Biochemist: Which surface of the target does the binder cover? The target is mitochondrial cardiolipin hydrolase from Oomycota, possibly just one domain of it, and the binder is a 70-residue minibinder.

Target: MGNCIRTDATQIGSGDSFVDVLFFPDPGMPCRKFHSGEGCTRKNCKSIHDQGSSLLTFLSYLKSARKTMDICVFTITCDEIADAVLDAHERGVKVRVITDDGQAKGKGSDIQKFIDAGIPTRDDNARTYMHNKFCIIDKTILMNGSFNWSRQAVVGNDENLVIHKGGPIIGRFDEHFENLWKKYEQ

Starting binder: QRAPDEAEYEAVKEEFKKAIREKARKSGGDKAASERYKKLEKSTTADMKYFYRQGRPFYPFIFLLESLLQ

The two are predicted to dock like this:
């Protein structure tokens, strides 16, 4: 068979950005003490020890950030995720946040924690919803899907989150983020 | 990509520790930065163990390692 168009994995995969996909819900929240190595002392711990956790995998991608983290997510209320973002900021990762939770700036909220830490944060004060749920890490990794960064999404909702590295999709989402960032300038 | 076997797991872990400890060492004049690298080392090493036990691919750790070597 002549091959006028190469169909092997090399040609088909040359633009392929797919890395992985995560599905929610998780069966529960991960046990901090078990997964940190401290050891869990609860006799009947309700948190995940050995079961799979999409949240822990998601957090590992956030921890991989070295230079930038551009967050465009409708709802951000999961403390475990917010802590990973704050940790990245403390390591010197340049973080920017766009959210549509315009009244989420109450005392103790995760958005207020970002603002207090000096993370540039913008929201949609217009009448349209900013319903995106994506994050771009180091201008090369994209996490995008239905997954709001909320505890309800982790353990209560059927969600997907697709992870990409490289390829044209990164530039497309980066341009969209920059357009929204400028749009929501205060 | 596939989940690493034991030899691959140990090799990635050792290469990561070497790379991040070098970053911490080069940050010695900035003690806060050095401590943050040490904390990232501990956290990431714990995550690697979890991924290995789960049979999951090591993508986040490979991405982090690539960034540390640049």
């Amino acid at each position: 068979m002549g091959n006028c168009i190469r169909t092997d994995a090399t040609q088909i995969g040359s633009g392929d950005s797919f890395v992985d996909v995560l599905f929610f819900p998780d069966p529960g929240m991960p046990c901090r003490k078990f997964h940190s190595g401290e050891g869990c002392t609860r006799k009947n711990c309700k948190s995940i020890h050995d079961q799979g956790s999409s949240l822990l995998t998601f957090l590992s991608y956030l921890k991989s950030a070295r230079k930038t983290m551009d967050i465009c997510v409708f709802t951000i209320t999961c403390d475990e995720i917010a802590d990973a973002v704050l940790d990245a900021h403390e390591r010197g990762v340049k973080v920017r946040v766009i959210t549509d939770d315009g009244q989420a700036k109450g005392k103790g909220s995760d958005i207020q924690k970002f603002i207090d830490a000096g993370i540039p944060t913008r929201d949609d004060n217009a009448r349209t919803y900013m319903h995106n749920k994506f994050c771009i890490i180091d201008k090369t990794i994209l996490m995008n899907g239905s997954f709001n960064w909320s505890r309800q999404a982790v353990v209560g909702n059927d969600e997907n989150l697709v992870i990409h590295k490289g390829g044209p999709i990164i530039g497309r989402f980066d341009e969209h983020f920059e357009n929204l960032w400028k749009k929501y300038e205060q | 990509q596939r989940a690493p076997d034991e030899a691959e797991y140990e090799a990635v872990k050792e290469e990561f520790k070497k790379a991040i400890r070098e970053k911490a060492r080069k940050s010695g004049g900035d003690k806060a930065a050095s401590e943050r690298y040490k904390k990232l080392e501990k956290s990431t090493t714990a995550d690697m163990k979890y991924f290995y036990r789960q049979g999951r691919p090591f993508y986040p750790f490979i991405f982090l390692l690539e960034s540390l070597l640049q």

Structural biologist: Its second and third helices cover the target helix running through L56, T57, S60, Y61, K63 and S64, with R66 just beyond. Target E90 and R91 lie toward one edge, H35 and the loop around D50 toward another, and V19, I141 and K165 offer a patch on the strands. All structures and outcomes here are computed, with predicted complexes judged at their interface, and none is measured.

Biochemist: The first candidate has L to V at position 40, F to E at 51, R to N at 53 and L to D at 64. What do the originals touch?

Structural biologist: On the target, the leucine at 40 meets R91, the phenylalanine covers T57 and S60, the arginine pairs with D50, and the leucine at 64 meets S64 and R66. The candidate ranks far lower than the start, with no reliable pose. Putting charges in place of hydrophobic contacts is probably costly, but no single swap can be blamed.

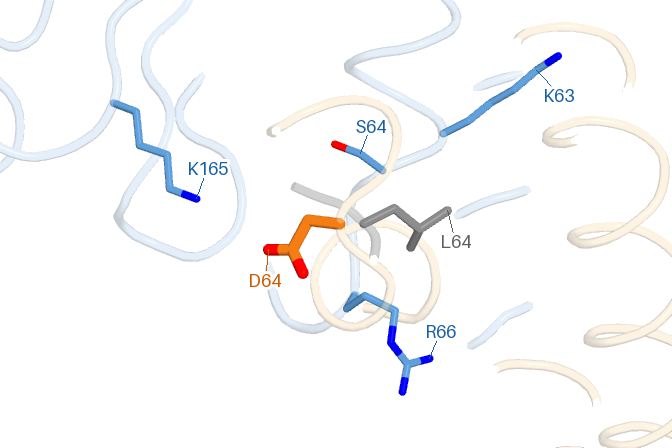
L to D at position 64, overlaid on the earlier pose near target K63, S64 and R66, with the old side chain gray, the new one orange and target residues blue. In every panel, a dashed line is a polar contact in that particular model; some don't hold up in repeat predictions, and the text doesn't count them.

Biochemist: What about L to I at position 64 alone, where leucine meets target S64 and R66?

Structural biologist: It scores far below the start. Isoleucine touches target K63 and S64 but misses R66, and binder Y37, L40 and D47 lose contacts too. Branching next to the backbone may keep the helix from seating properly.

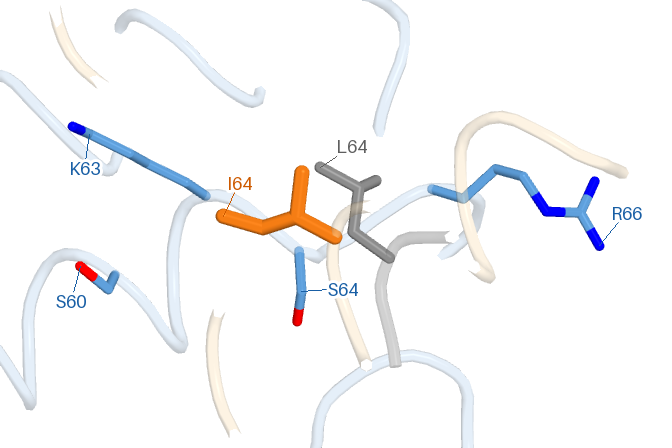
L to I at position 64, with target S60, K63, S64 and R66.

Biochemist: And Y to F at position 37?

Structural biologist: The tyrosine hydrogen-bonds to target R66. This candidate ranks about level, so the start remains the working design. Phenylalanine lies against the same arginine, suggesting that the hydroxyl is dispensable.

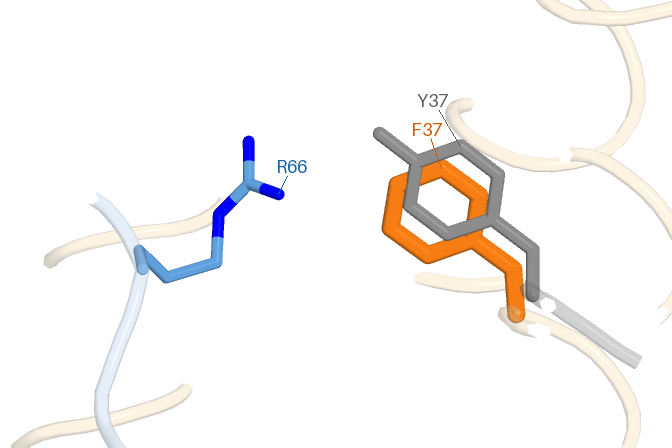
Y to F at position 37, beside target R66.

Biochemist: How do F to L at position 51 and F to H at 61 fare together?

Structural biologist: The first ring covers target T57 and S60, while the second only grazes S60. The pair ranks lower. Leucine retains just T57, and histidine still hardly reaches the target. Reduced hydrophobic cover may be the cause, though either swap could be responsible.

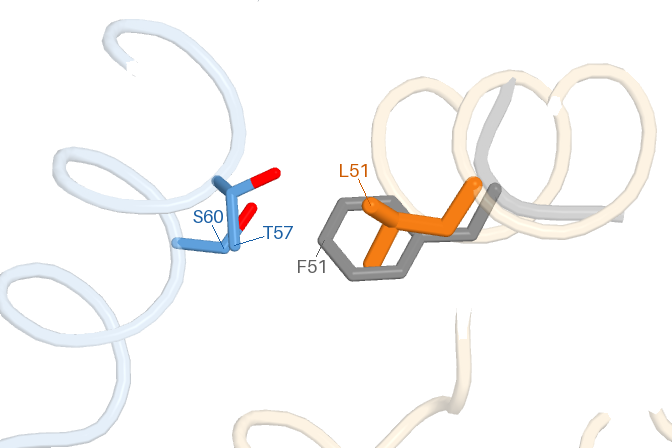
F to L at position 51, with target T57 and S60.

Biochemist: Suppose A to R at position 33 accompanies L to I at 64.

Structural biologist: The alanine has no lasting contact, and the leucine meets target S64 and R66. This scores far below the start. Arginine just brushes target E90, and isoleucine again trades R66 for K63. Since isoleucine does similar damage alone, we learn little about the arginine.

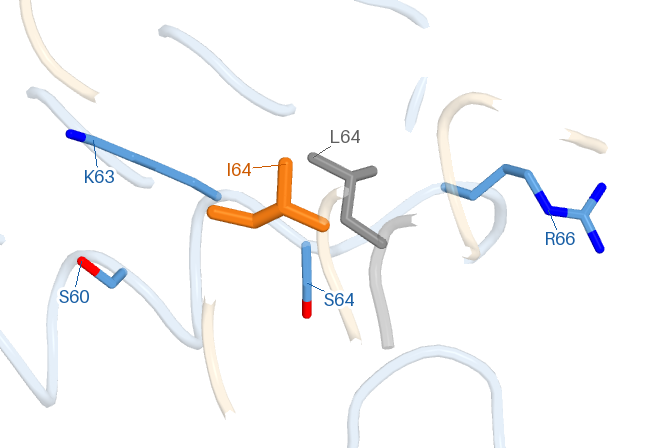
L to I at position 64, among target S60, K63, S64 and R66.

Biochemist: What happens with R to A at position 36 and S to E at 43?

Structural biologist: The arginine rests on target E90 and R91 and hydrogen-bonds to the E90 backbone, while the serine scarcely reaches target K63. The candidate ranks higher and becomes the working design. Alanine keeps both packing partners, and glutamate forms a salt bridge with K63, despite the like charge of target D87 nearby. Binder Y37 and K39 also settle against target R91 and D87, respectively. The bridge and a less crowded edge could both help.

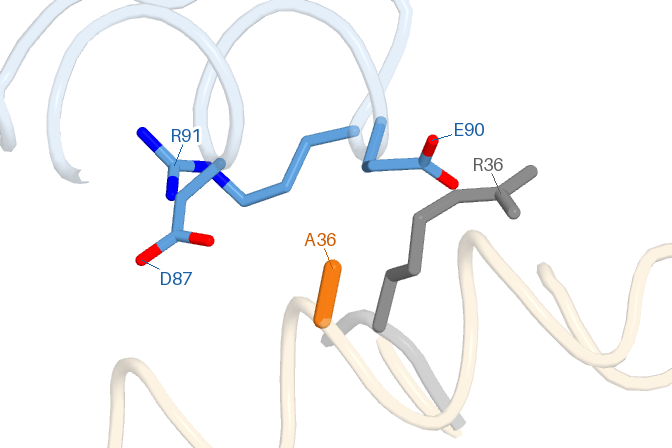
R to A at position 36, with target D87, E90 and R91.

Biochemist: On that background, what does A to R at position 33 do alone?

Structural biologist: The alanine now skims target E90. The swap scores above the working design and is carried forward. Arginine packs against target R91, and binder A32 gains contact with E90. No new salt bridge appears, so the likely benefit is a long side chain extending the packing.

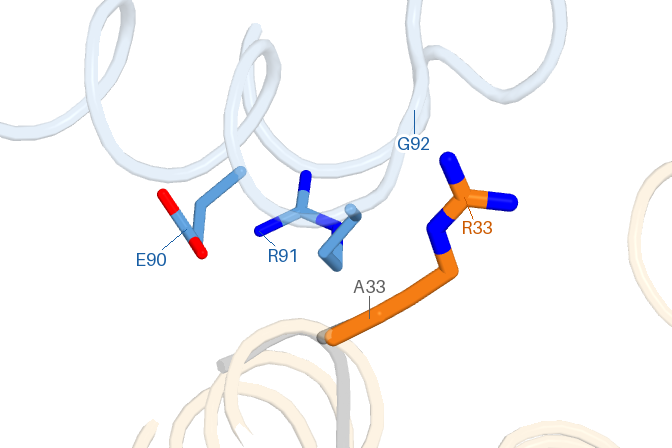
A to R at position 33, near target E90, R91 and G92.

Biochemist: Next is F to E at position 61.

Structural biologist: In the working design, that ring rests on target S60. The candidate ranks far lower. The pose shifts, bringing glutamate against target V19, I141 and K165, while binder Y59 and P60 lose packing on the central helix. The ring may hold the binder in register, and a charge seems a poor substitute.

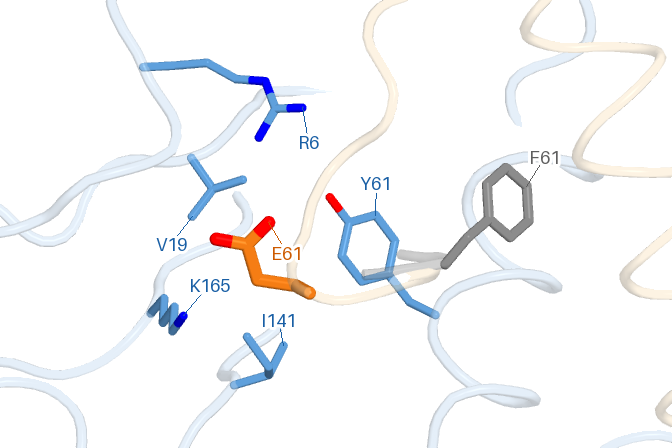
F to E at position 61, with the old binder overlaid on the new pose near target V19, Y61, I141 and K165.

Biochemist: How about R to Q at position 33 with A to E at 36?

Structural biologist: The arginine lies on target R91, and the alanine on E90 and R91. Together the swaps score below the working design. Glutamine keeps the packing and adds a hydrogen bond to the R91 backbone, but glutamate sits near the negative charge of target D87. Repulsion is plausible, although losing the arginine may also matter.

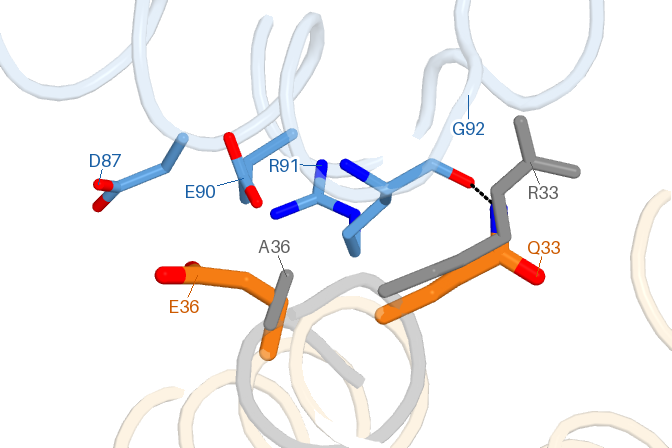
R to Q at position 33 and A to E at 36, with target D87, E90 and R91.

Biochemist: Take Y to F at position 37, D to L at 47, Y to T at 59 and S to A at 67.

Structural biologist: On the target, the tyrosine at 37 meets R91, the aspartate pairs with K63, the tyrosine at 59 covers V19 and Y61, and the serine touches R66. This set ranks higher, and all four swaps enter the working design. Phenylalanine spans target R66 and R91, leucine packs on L56 and K63, threonine keeps Y61, and alanine keeps R66. With binder E43 already pairing with the lysine, position 47 may be better spent on hydrophobic packing, but its share is not isolated.

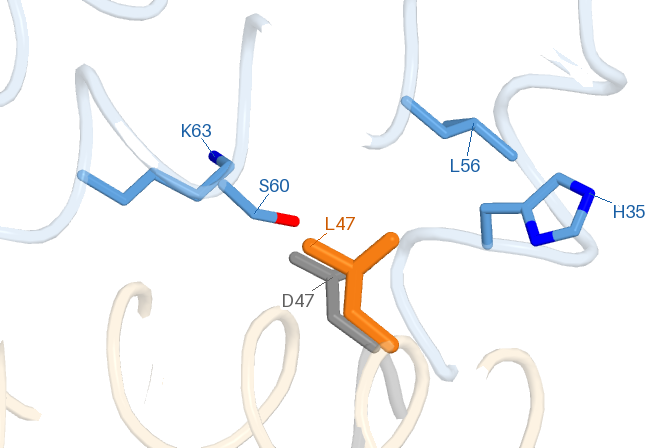
D to L at position 47, with target H35, L56, S60 and K63.

Biochemist: What comes of Q to E at position 1 and E to A at 43?

Structural biologist: The glutamine hydrogen-bonds to the backbone of target V19, and the glutamate touches target S36 and pairs with K63. The result scores far below the working design, and its placement is uncertain. Removing the lysine's remaining acidic partner is a likely cause, though the terminal swap could contribute.

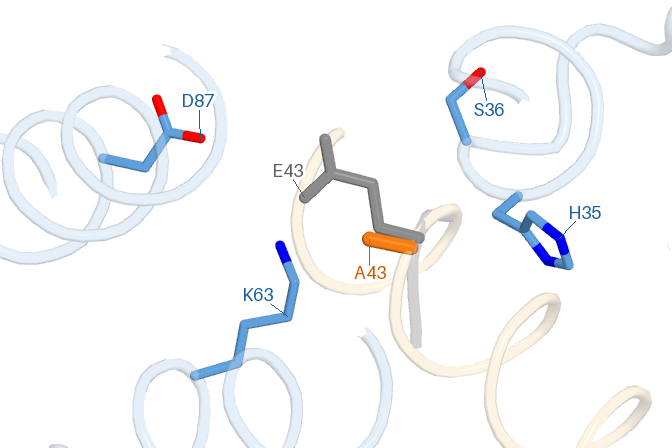
E to A at position 43, overlaid on the earlier pose near target S36, K63 and D87.

Biochemist: And going back, F to Y at position 37?

Structural biologist: The phenylalanine lies against target R66 and R91. The ranking is essentially unchanged, and phenylalanine stays. Tyrosine keeps only R91, so either ring appears adequate, and this swap probably explains little of the earlier gain.

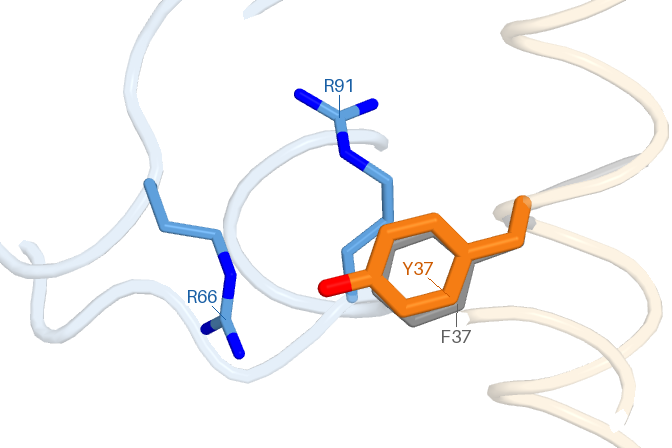
F to Y at position 37, with target R66 and R91.

Biochemist: What does L to M at position 64 give?

Structural biologist: Here the leucine rests on target S64. The candidate scores about even, and leucine is retained. Methionine touches target K63 and S64, while binder F37 and L68 lose R66. Isoleucine touches the same pair, so contacts alone don't explain the difference. Methionine, flexible and unbranched, may simply fit more easily.

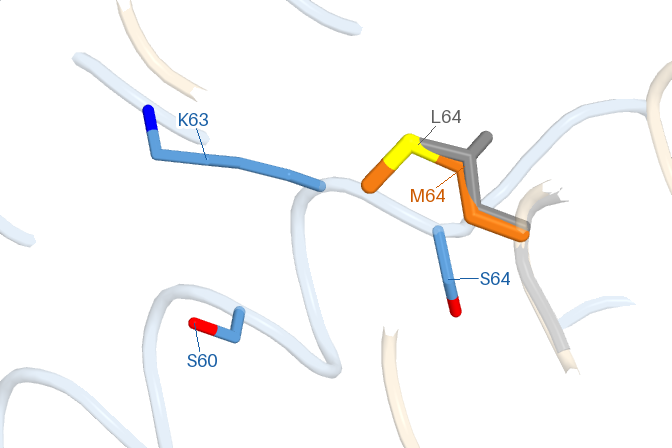
L to M at position 64, with target S60, K63 and S64.

Biochemist: Consider R to G at position 33, K to R at 39, E to N at 43 and L to D at 47.

Structural biologist: On the target, the arginine meets R91, the lysine pairs with D87, the glutamate pairs with K63, and the leucine covers L56 and K63. The candidate ranks lower. Glycine and asparagine make only glancing contact, the new arginine bridges to target D87 and E90, and aspartate takes over K63. Those bridges apparently fail to offset the lost packing, and glycine may also loosen the helix.

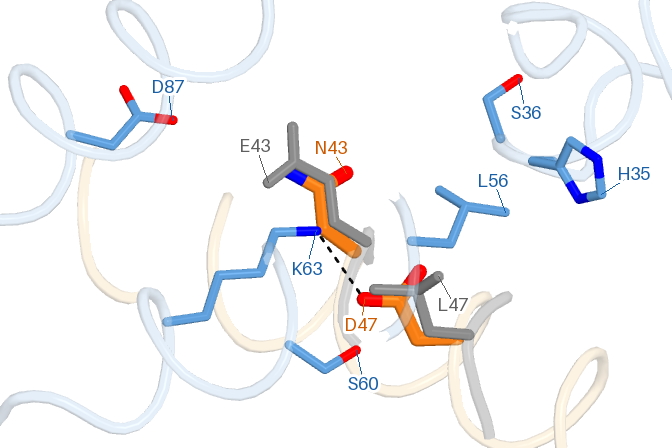
E to N at position 43 and L to D at 47, with target S36, L56, K63 and D87.

Biochemist: What about R to Q at position 56 with L to Y at 64?

Structural biologist: The arginine hydrogen-bonds to target T57, and the leucine sits on target S64. This scores far below the working design, without a dependable pose. Tyrosine may be too bulky for so sensitive a position, but the arginine's loss could count as well.

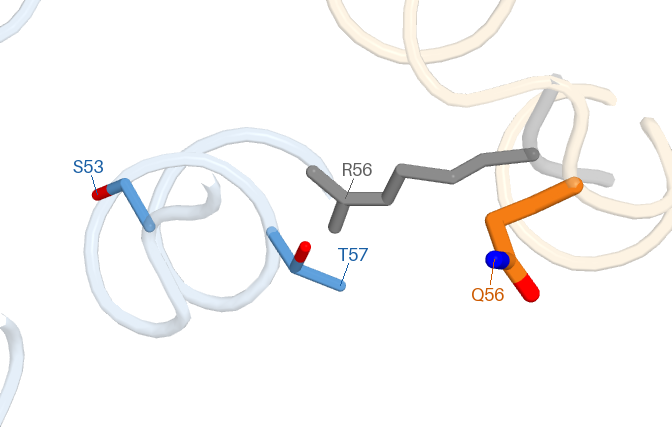
R to Q at position 56, overlaid on the earlier pose beside target S53 and T57.

Biochemist: And P to V at position 60?

Structural biologist: The proline nestles against target S60 and Y61. The swap ranks lower. Valine makes no consistent contact, and binder T59 and F61 lose their packing too. Proline's rigid ring probably shapes the start of the third helix to fit this surface.

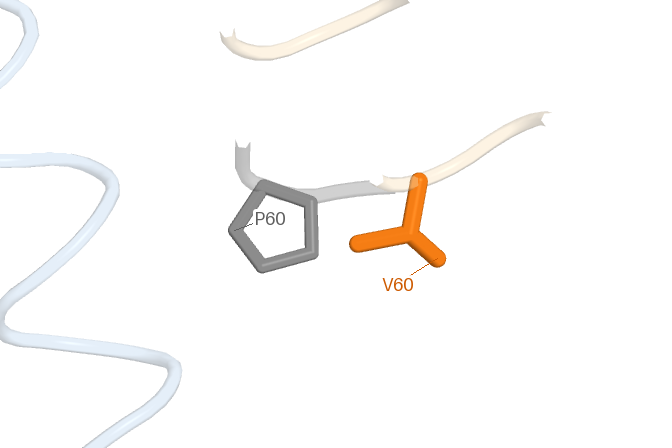
P to V at position 60, with the old binder overlaid on the new pose and no target residue close enough to draw.

Biochemist: Which design comes out best overall?

Structural biologist: The working design, carrying R33, A36, F37, E43, L47, T59 and A67. It ranks far higher than the start, with a confidently predicted interface.

Final binder: QRAPDEAEYEAVKEEFKKAIREKARKSGGDKARSEAFKKLEKETTALMKYFYRQGRPFTPFIFLLEALLQ

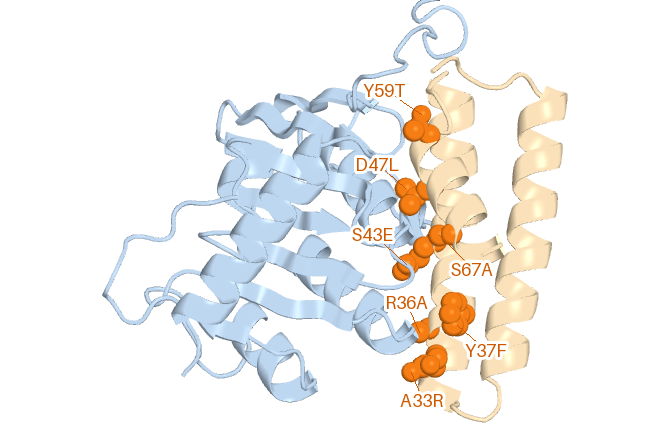
The whole final complex, with the target pale blue, the binder pale orange and side chains that differ from the start as orange spheres.

Biochemist: So what does this target want from a binder?

Structural biologist: The predictions favor hydrophobic cover over its central helix: proline at binder position 60, phenylalanine at 61, and leucine or methionine at 64. Phenylalanine at 51 and leucine at 47 also seem suitable, although they change only alongside other swaps. Toward target E90 and R91, the preferred binder has arginine at 33, either phenylalanine or tyrosine at 37, and probably a small residue at 36. Target K63 appears to want an acidic partner, supplied here by binder E43.

Binder Y50 against target H35 and L56, F63 on the strand patch, and E66 paired with target K165 persist from start to finish, but their importance is untested. The predictions argue against isoleucine at binder position 64, glutamate at 61 and valine at 60. More tentatively, avoid an acid at 36, charge or bulk at 64, and trading hydrophobic packing for salt bridges.